Reshaping a minibinder against phytanoyl-CoA dioxygenase

A lone tryptophan lay among the loops and short helices of the binding site on phytanoyl-CoA dioxygenase, with hydrophobic and positively charged residues for company. The binder was a 67-residue miniprotein with three helices. All structures and outcomes here were predicted by computer, and none was tested by experiment.

Target sequence: MNPTTLSPVERIGIPHSETTIGETYDCEPTLNDQQVFEFCRKGYLVLEGVVEDEVNHRMMDFVDEHPEHQPLELLTEDWFVDGVFKNPQAAGAVRSLLGKDFKLPQTLCNHRAPCPAPPQGWHRDGGSIYTPRLDYLQVFYYPQDTPKEAGPTEVVPGSHFLRTKANYMAHLRSVKLSVPTTAPAGSIFITVYSIWHRKGRSTTNGFRNLFKYNYWRTTEPRRDWKLTPILTFLGPLSTATLLRAV

Starting binder: MEKEDILYFLFLGFEILYELYKNSKISRKELKQILLQFAELFFDDDNDPDVIEEFVEEIIEDFEEEI

Each mutant was made from, and compared with, the best design so far, called the incumbent.

The first mutant combined D44→G and E58→D. Binder D44, in a loop, had lain against target S174 and K176, with a backbone hydrogen bond to S174. E58, on helix 3, had touched target A166 and hydrogen-bonded to the backbone of N167 and Y168. The predicted effect on binding was an improvement, and both edits were carried forward. G44 and D58 kept those hydrogen bonds, while binder I59 gained contact with target L162 and A166. The shorter acid may have drawn helix 3 closer, or glycine may have eased the loop.

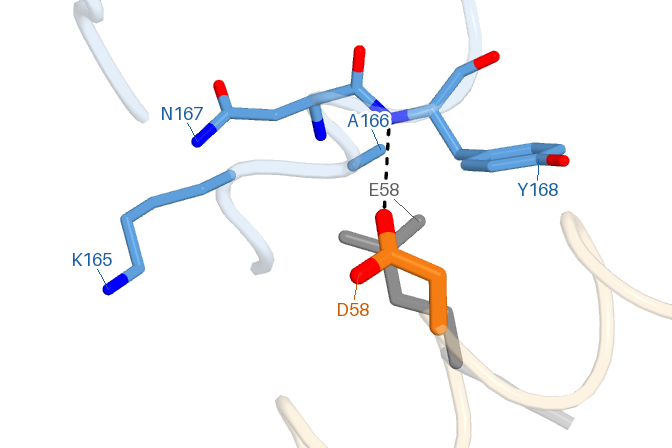
E58→D beside target K165, A166, N167 and Y168, with the old side chain gray, the new one orange and the target's residues blue. These views use one predicted model apiece and draw its polar contacts as dashes; the text goes by what most predictions agree on, which may be fewer bonds.

E4→Q removed a charge from helix 1, where the glutamate had touched target K42, P157 and V179 and hydrogen-bonded to target Y44. It left the predicted hold about as it was, and the incumbent stayed. Glutamine retained only P157 and V179, suggesting that the polar contacts contributed little.

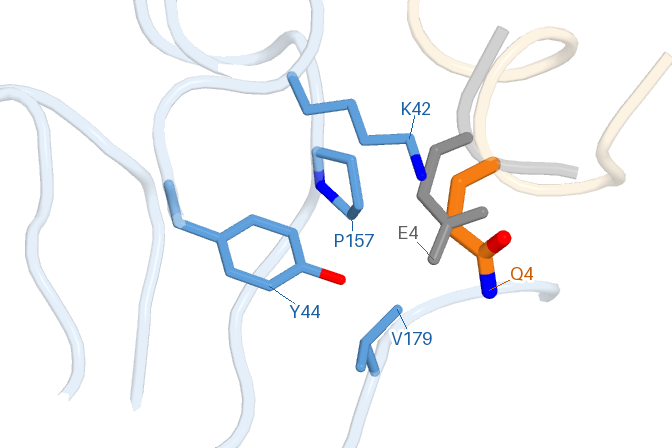
E4→Q with target K42, Y44, P157 and V179.

Next came Y18→L with F55→H. Binder Y18 had rested on target R163, while F55 had nestled among target A166, Y168, M169, L172 and the tryptophan, W196. The pair hurt predicted binding severely and was discarded. The model could not place this mutant on the target with confidence. A polar histidine in that hydrophobic patch was the likelier cause, although neither edit was tried alone.

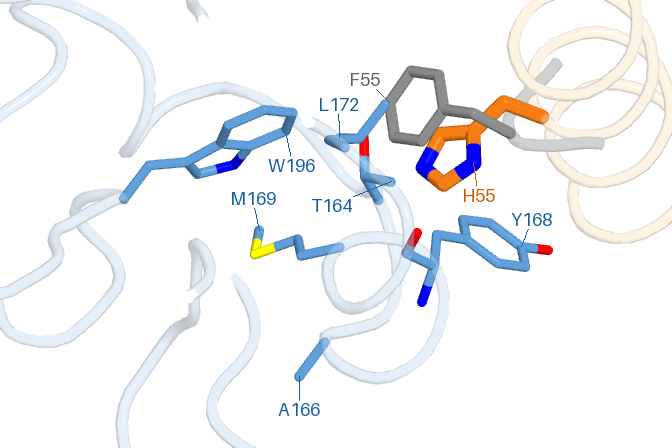
F55→H with target A166, Y168, M169, L172 and W196.

E15→N replaced a helix 1 glutamate that had formed a salt bridge with target R163 and touched A245 and V246. Its computed effect on binding was favorable, and this mutant became the incumbent. Asparagine still lay against R163 and now hydrogen-bonded to the backbone of target F161. A short amide matched to the backbone apparently served better than the salt bridge, which water can readily compete with at a protein surface.

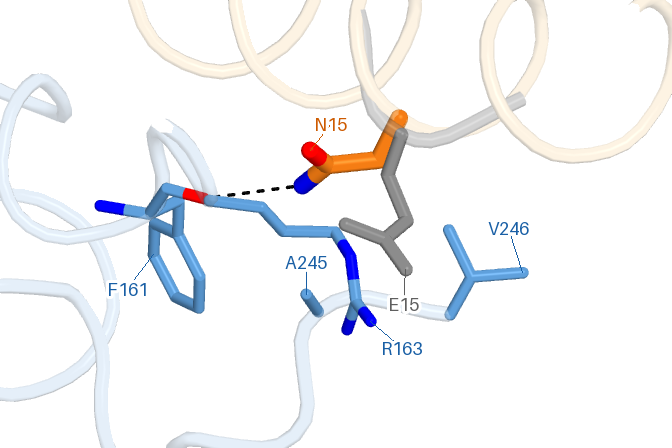
E15→N with target F161, R163, A245 and V246.

F11→H came with E54→Y. Binder F11 had lain over target V156, G158, S159 and L162, and E54 against target Y168. The modelled grip ended up much the same, so neither edit was kept. Y54 stayed on Y168, but H11 moved to target F161 and A245, and binder K3 gained hydrogen bonds to the backbone of target K176 and S178. Gains and losses may have cancelled, so this did not establish that histidine alone was harmless.

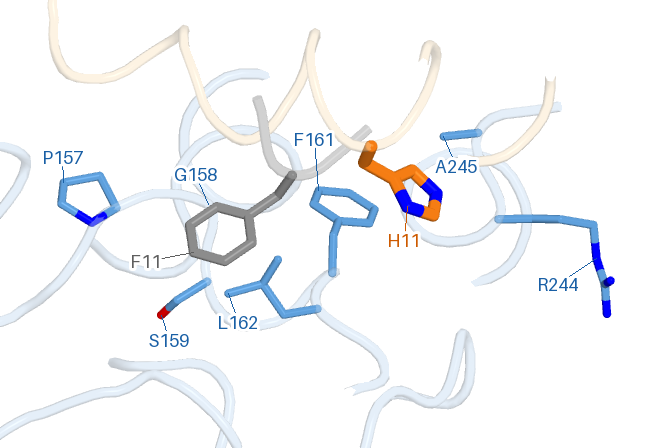
F11→H with target G158, S159, F161, L162 and A245.

Y18→W enlarged the binder ring that had leaned on target R163. This made no real difference to predicted binding, and the incumbent stood. The tryptophan found no lasting contact, which implied that the tyrosine's contact had been dispensable.

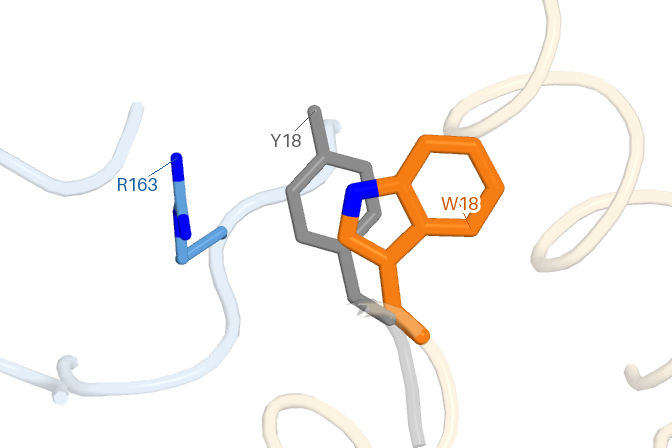
Y18→W near target R163.

G44→S and N47→R both altered the binder's loop. G44 had made its backbone hydrogen bond to target S174, and N47 had hydrogen-bonded to the backbone of R173 and S174. The computed result was a reduction in binding, and both were dropped. S44 still bonded to S174, though no longer backbone to backbone, and R47 had no stable partner. The pose shifted, with binder F43 leaving target V175 and D46 leaving R173. A long, positive side chain probably fitted poorly beside R173, though losing glycine's flexibility could also have mattered.

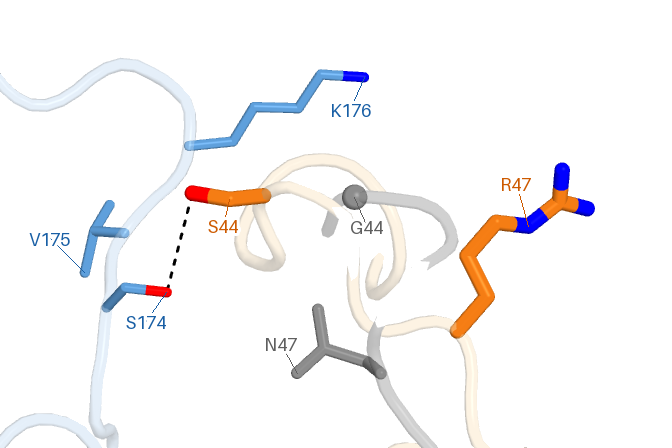
N47→R and G44→S near target S174, V175 and K176, with the old binder laid onto the new pose.

L41→I changed a helix 2 residue that had only grazed target K176. The predicted hold was essentially unchanged, as was the incumbent. Isoleucine remained just as peripheral, so the target presumably had little means of telling the isomers apart.

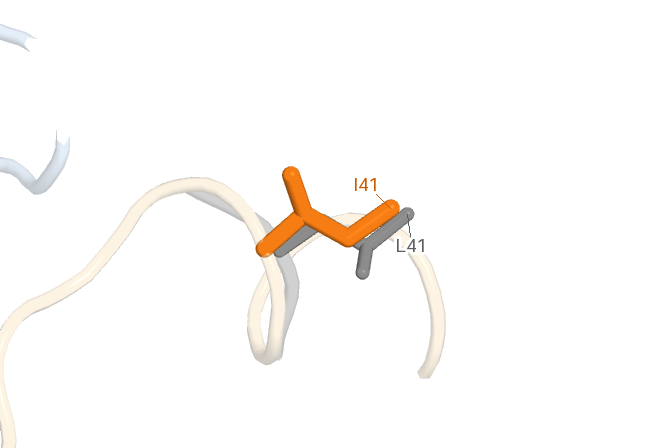
L41→I, with no target residue near enough to be drawn.

F11→Y was paired with E54→K, altering the ring over target V156, G158, S159 and L162 and the acid beside target Y168. Together they harmed predicted binding and were set aside. K54 still touched Y168, and Y11 hydrogen-bonded to the backbone of target P157 and S159. However, binder E4 lost target Y44 and P157, and Y8 lost target R41. Accommodating the hydroxyl may have displaced helix 1, and lysine may have been unwelcome near a basic surface.

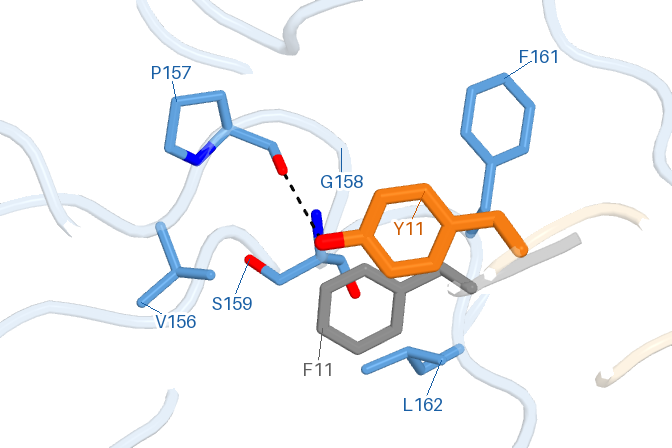
F11→Y with target V156, P157, G158, S159, F161 and L162.

E4→D shortened an acid that, in this incumbent, had made a salt bridge with target K42, hydrogen-bonded to Y44 and touched P157 and V179. The expected effect on binding was neutral, and the edit was not adopted. Aspartate kept K42 and P157 but gave up Y44 and V179, another sign that those farther contacts were optional.

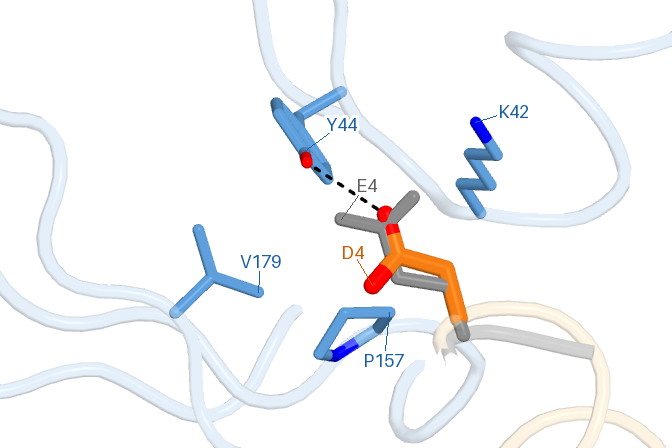
E4→D with target K42, Y44, P157 and V179.

E4→Y and D62→F put rings in place of acids. Binder E4 had made the contacts just described, while D62 had touched target T164 and hydrogen-bonded to the backbone of K165 and A166. The modelled hold came out looser, and the incumbent remained. Y4 touched target K42 and hydrogen-bonded to E38, while F62 merely lay against R163. Phenylalanine could not replace the aspartate's hydrogen bonds, a plausible cost, but the bulk of Y4 may have shared the blame.

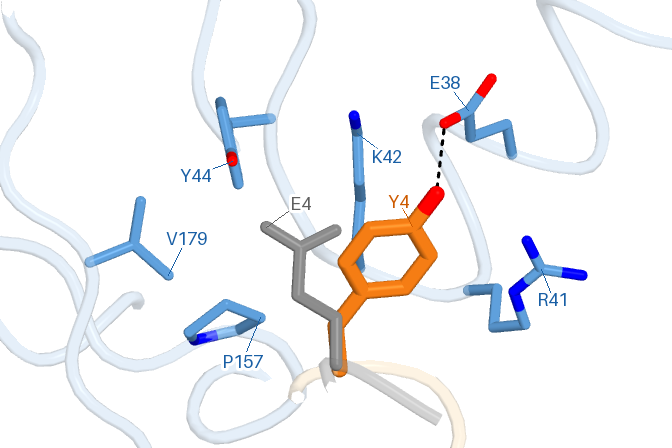
E4→Y with target E38, R41, K42, Y44, P157 and V179.

E66→I removed a salt bridge between the end of helix 3 and target R163. Predicted binding scarcely moved, and the edit was left behind. Isoleucine only brushed R163 and T164, so this charge pair had probably added little.

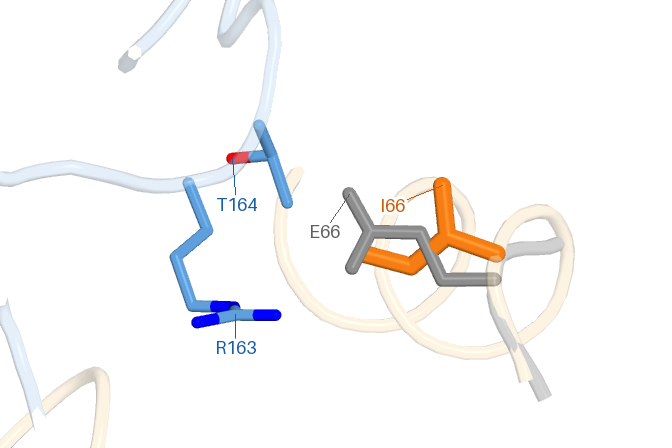
E66→I with target R163 and T164.

L12→V trimmed a helix 1 side chain that had rested on target A245. Its computed effect was negligible, and the incumbent kept leucine. Valine hardly reached A245, suggesting that this contact was a minor one.

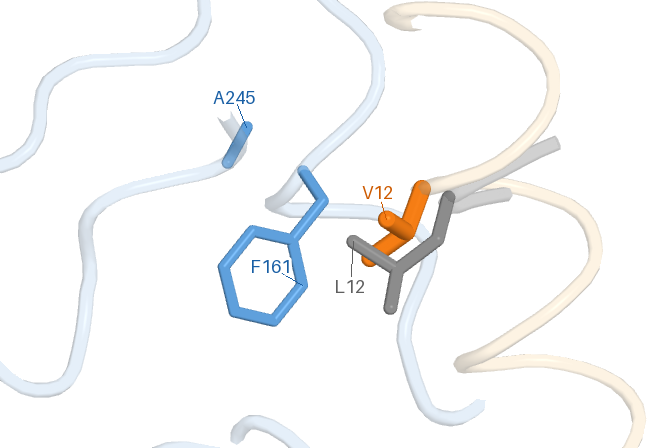
L12→V with target F161 and A245.

L7→V came with I16→E. Binder L7 had sat against target P157 and L177, while I16 had just skimmed target V246. The pair weakened the predicted hold and was not retained. V7 kept both partners, E16 made no persistent contact, and binder E4 lost its bonds to target K42 and Y44. These changes did not clearly explain the result. Valine might have filled the space less well or destabilized the helix, but the edits were never separated.

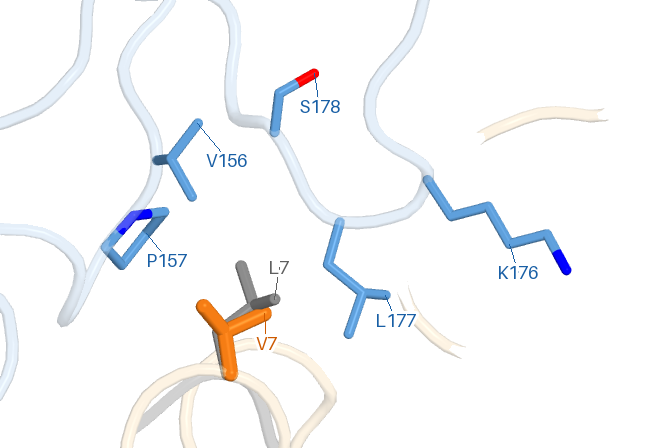
L7→V with target V156, P157, K176, L177 and S178.

F11→M and N47→S changed the ring over target V156, G158, S159 and L162 and the amide bonded to the backbone of target R173 and S174. Predicted binding suffered, and both were rejected. M11 touched only F161 and L162, binder L7 slipped off target P157 and L177, and S47 lost the asparagine's hydrogen bonds. Either poorer packing along helix 1 or a less secure loop could have been responsible.

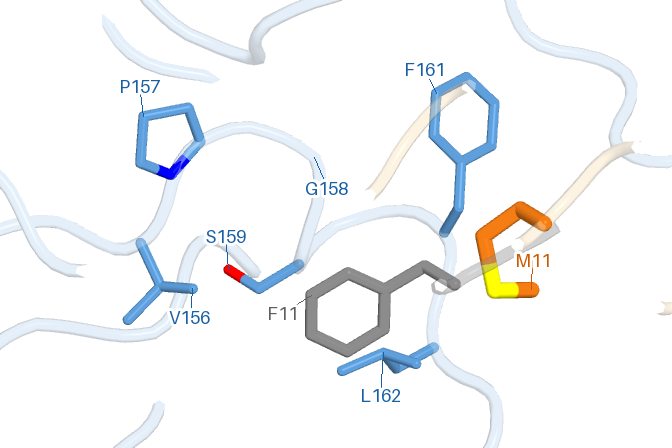
F11→M with target V156, P157, G158, S159, F161 and L162.

F11→Y was then tried alone, adding just a hydroxyl to the ring over target V156, G158, S159 and L162. The modelled effect was a loss of binding, so phenylalanine stayed. This time tyrosine lay on F161 and L162, while binder N15 lost its bond to the F161 backbone and L12 left target A245. Both tyrosine mutants disturbed helix 1 contacts, suggesting that the longer side chain did not fit. The earlier decline therefore need not have involved E54→K.

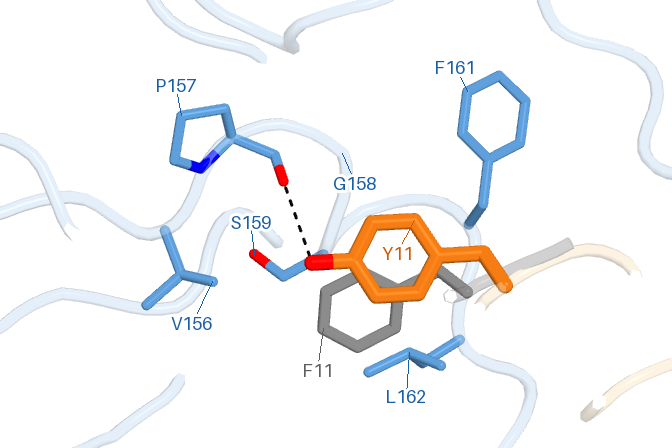
F11→Y as a single edit, with target V156, P157, G158, S159, F161 and L162.

K3→D was combined with F42→L. Binder K3 had touched target L177, and F42 had made only a backbone hydrogen bond with target K176. The predicted hold became tighter, and this mutant took over as incumbent. D3 still touched L177, while L42 kept the hydrogen bond and also settled against target V175 and W196. Leucine seemed to reach a hydrophobic spot that the ring had missed, though reversing the charge at position 3 might also have helped near this basic site.

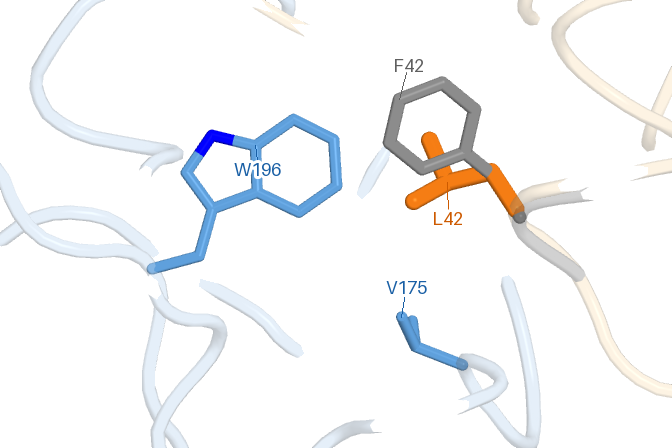
F42→L with target V175 and W196.

That mutant was the best design overall. It carried K3→D, E15→N, F42→L, D44→G and E58→D, had a confidently modelled interface, and was predicted to bind far better than the starting binder.

Final binder: MEDEDILYFLFLGFNILYELYKNSKISRKELKQILLQFAELLFGDDNDPDVIEEFVEDIIEDFEEEI

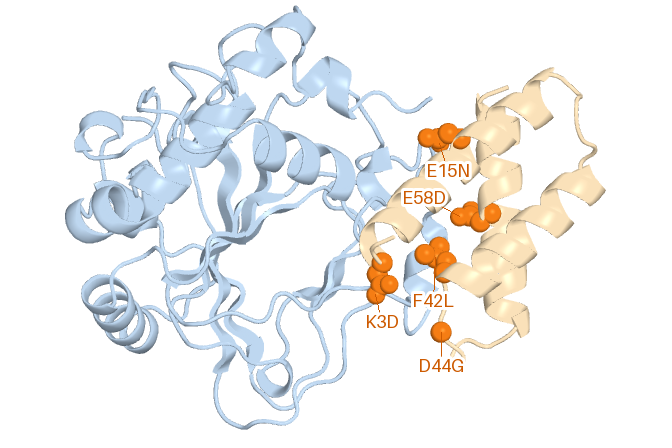
The final complex, with the target pale blue, the binder pale orange and the side chains that differ from the start as orange spheres.

The predictions favored hydrophobic side chains gathered around target W196. Binder F11, L42, F43 and F55 all touched it in the final model, with L42 and F43 also covering target V175, and F55 covering Y168, M169 and L172. Phenylalanine was the best-supported choice at position 11, and L7 supplied further packing on target P157 and L177. F43 was never varied, and positions 7, 42 and 55 were changed only in pairs, so their individual importance remained an inference.

Around that core, the predictions favored short polar side chains able to hydrogen-bond to the target's backbone: N15 to F161, N47 to R173 and S174, D58 to N167 and Y168, and D62 to A166. Only N15 was shown to help on its own. The binder's backbone at L42 and G44 added bonds to target K176 and S174. Salt bridges seemed less valuable, since the one from E66 was expendable and the one from E15 was better exchanged. Binder positions 4, 12, 18 and 41 tolerated conservative edits without gain.

The clearest thing to avoid was tyrosine at position 11. With less certainty, the predictions also argued against histidine at 55, a smaller side chain at 7, and giving up the backbone-binding side chains at 47 and 62.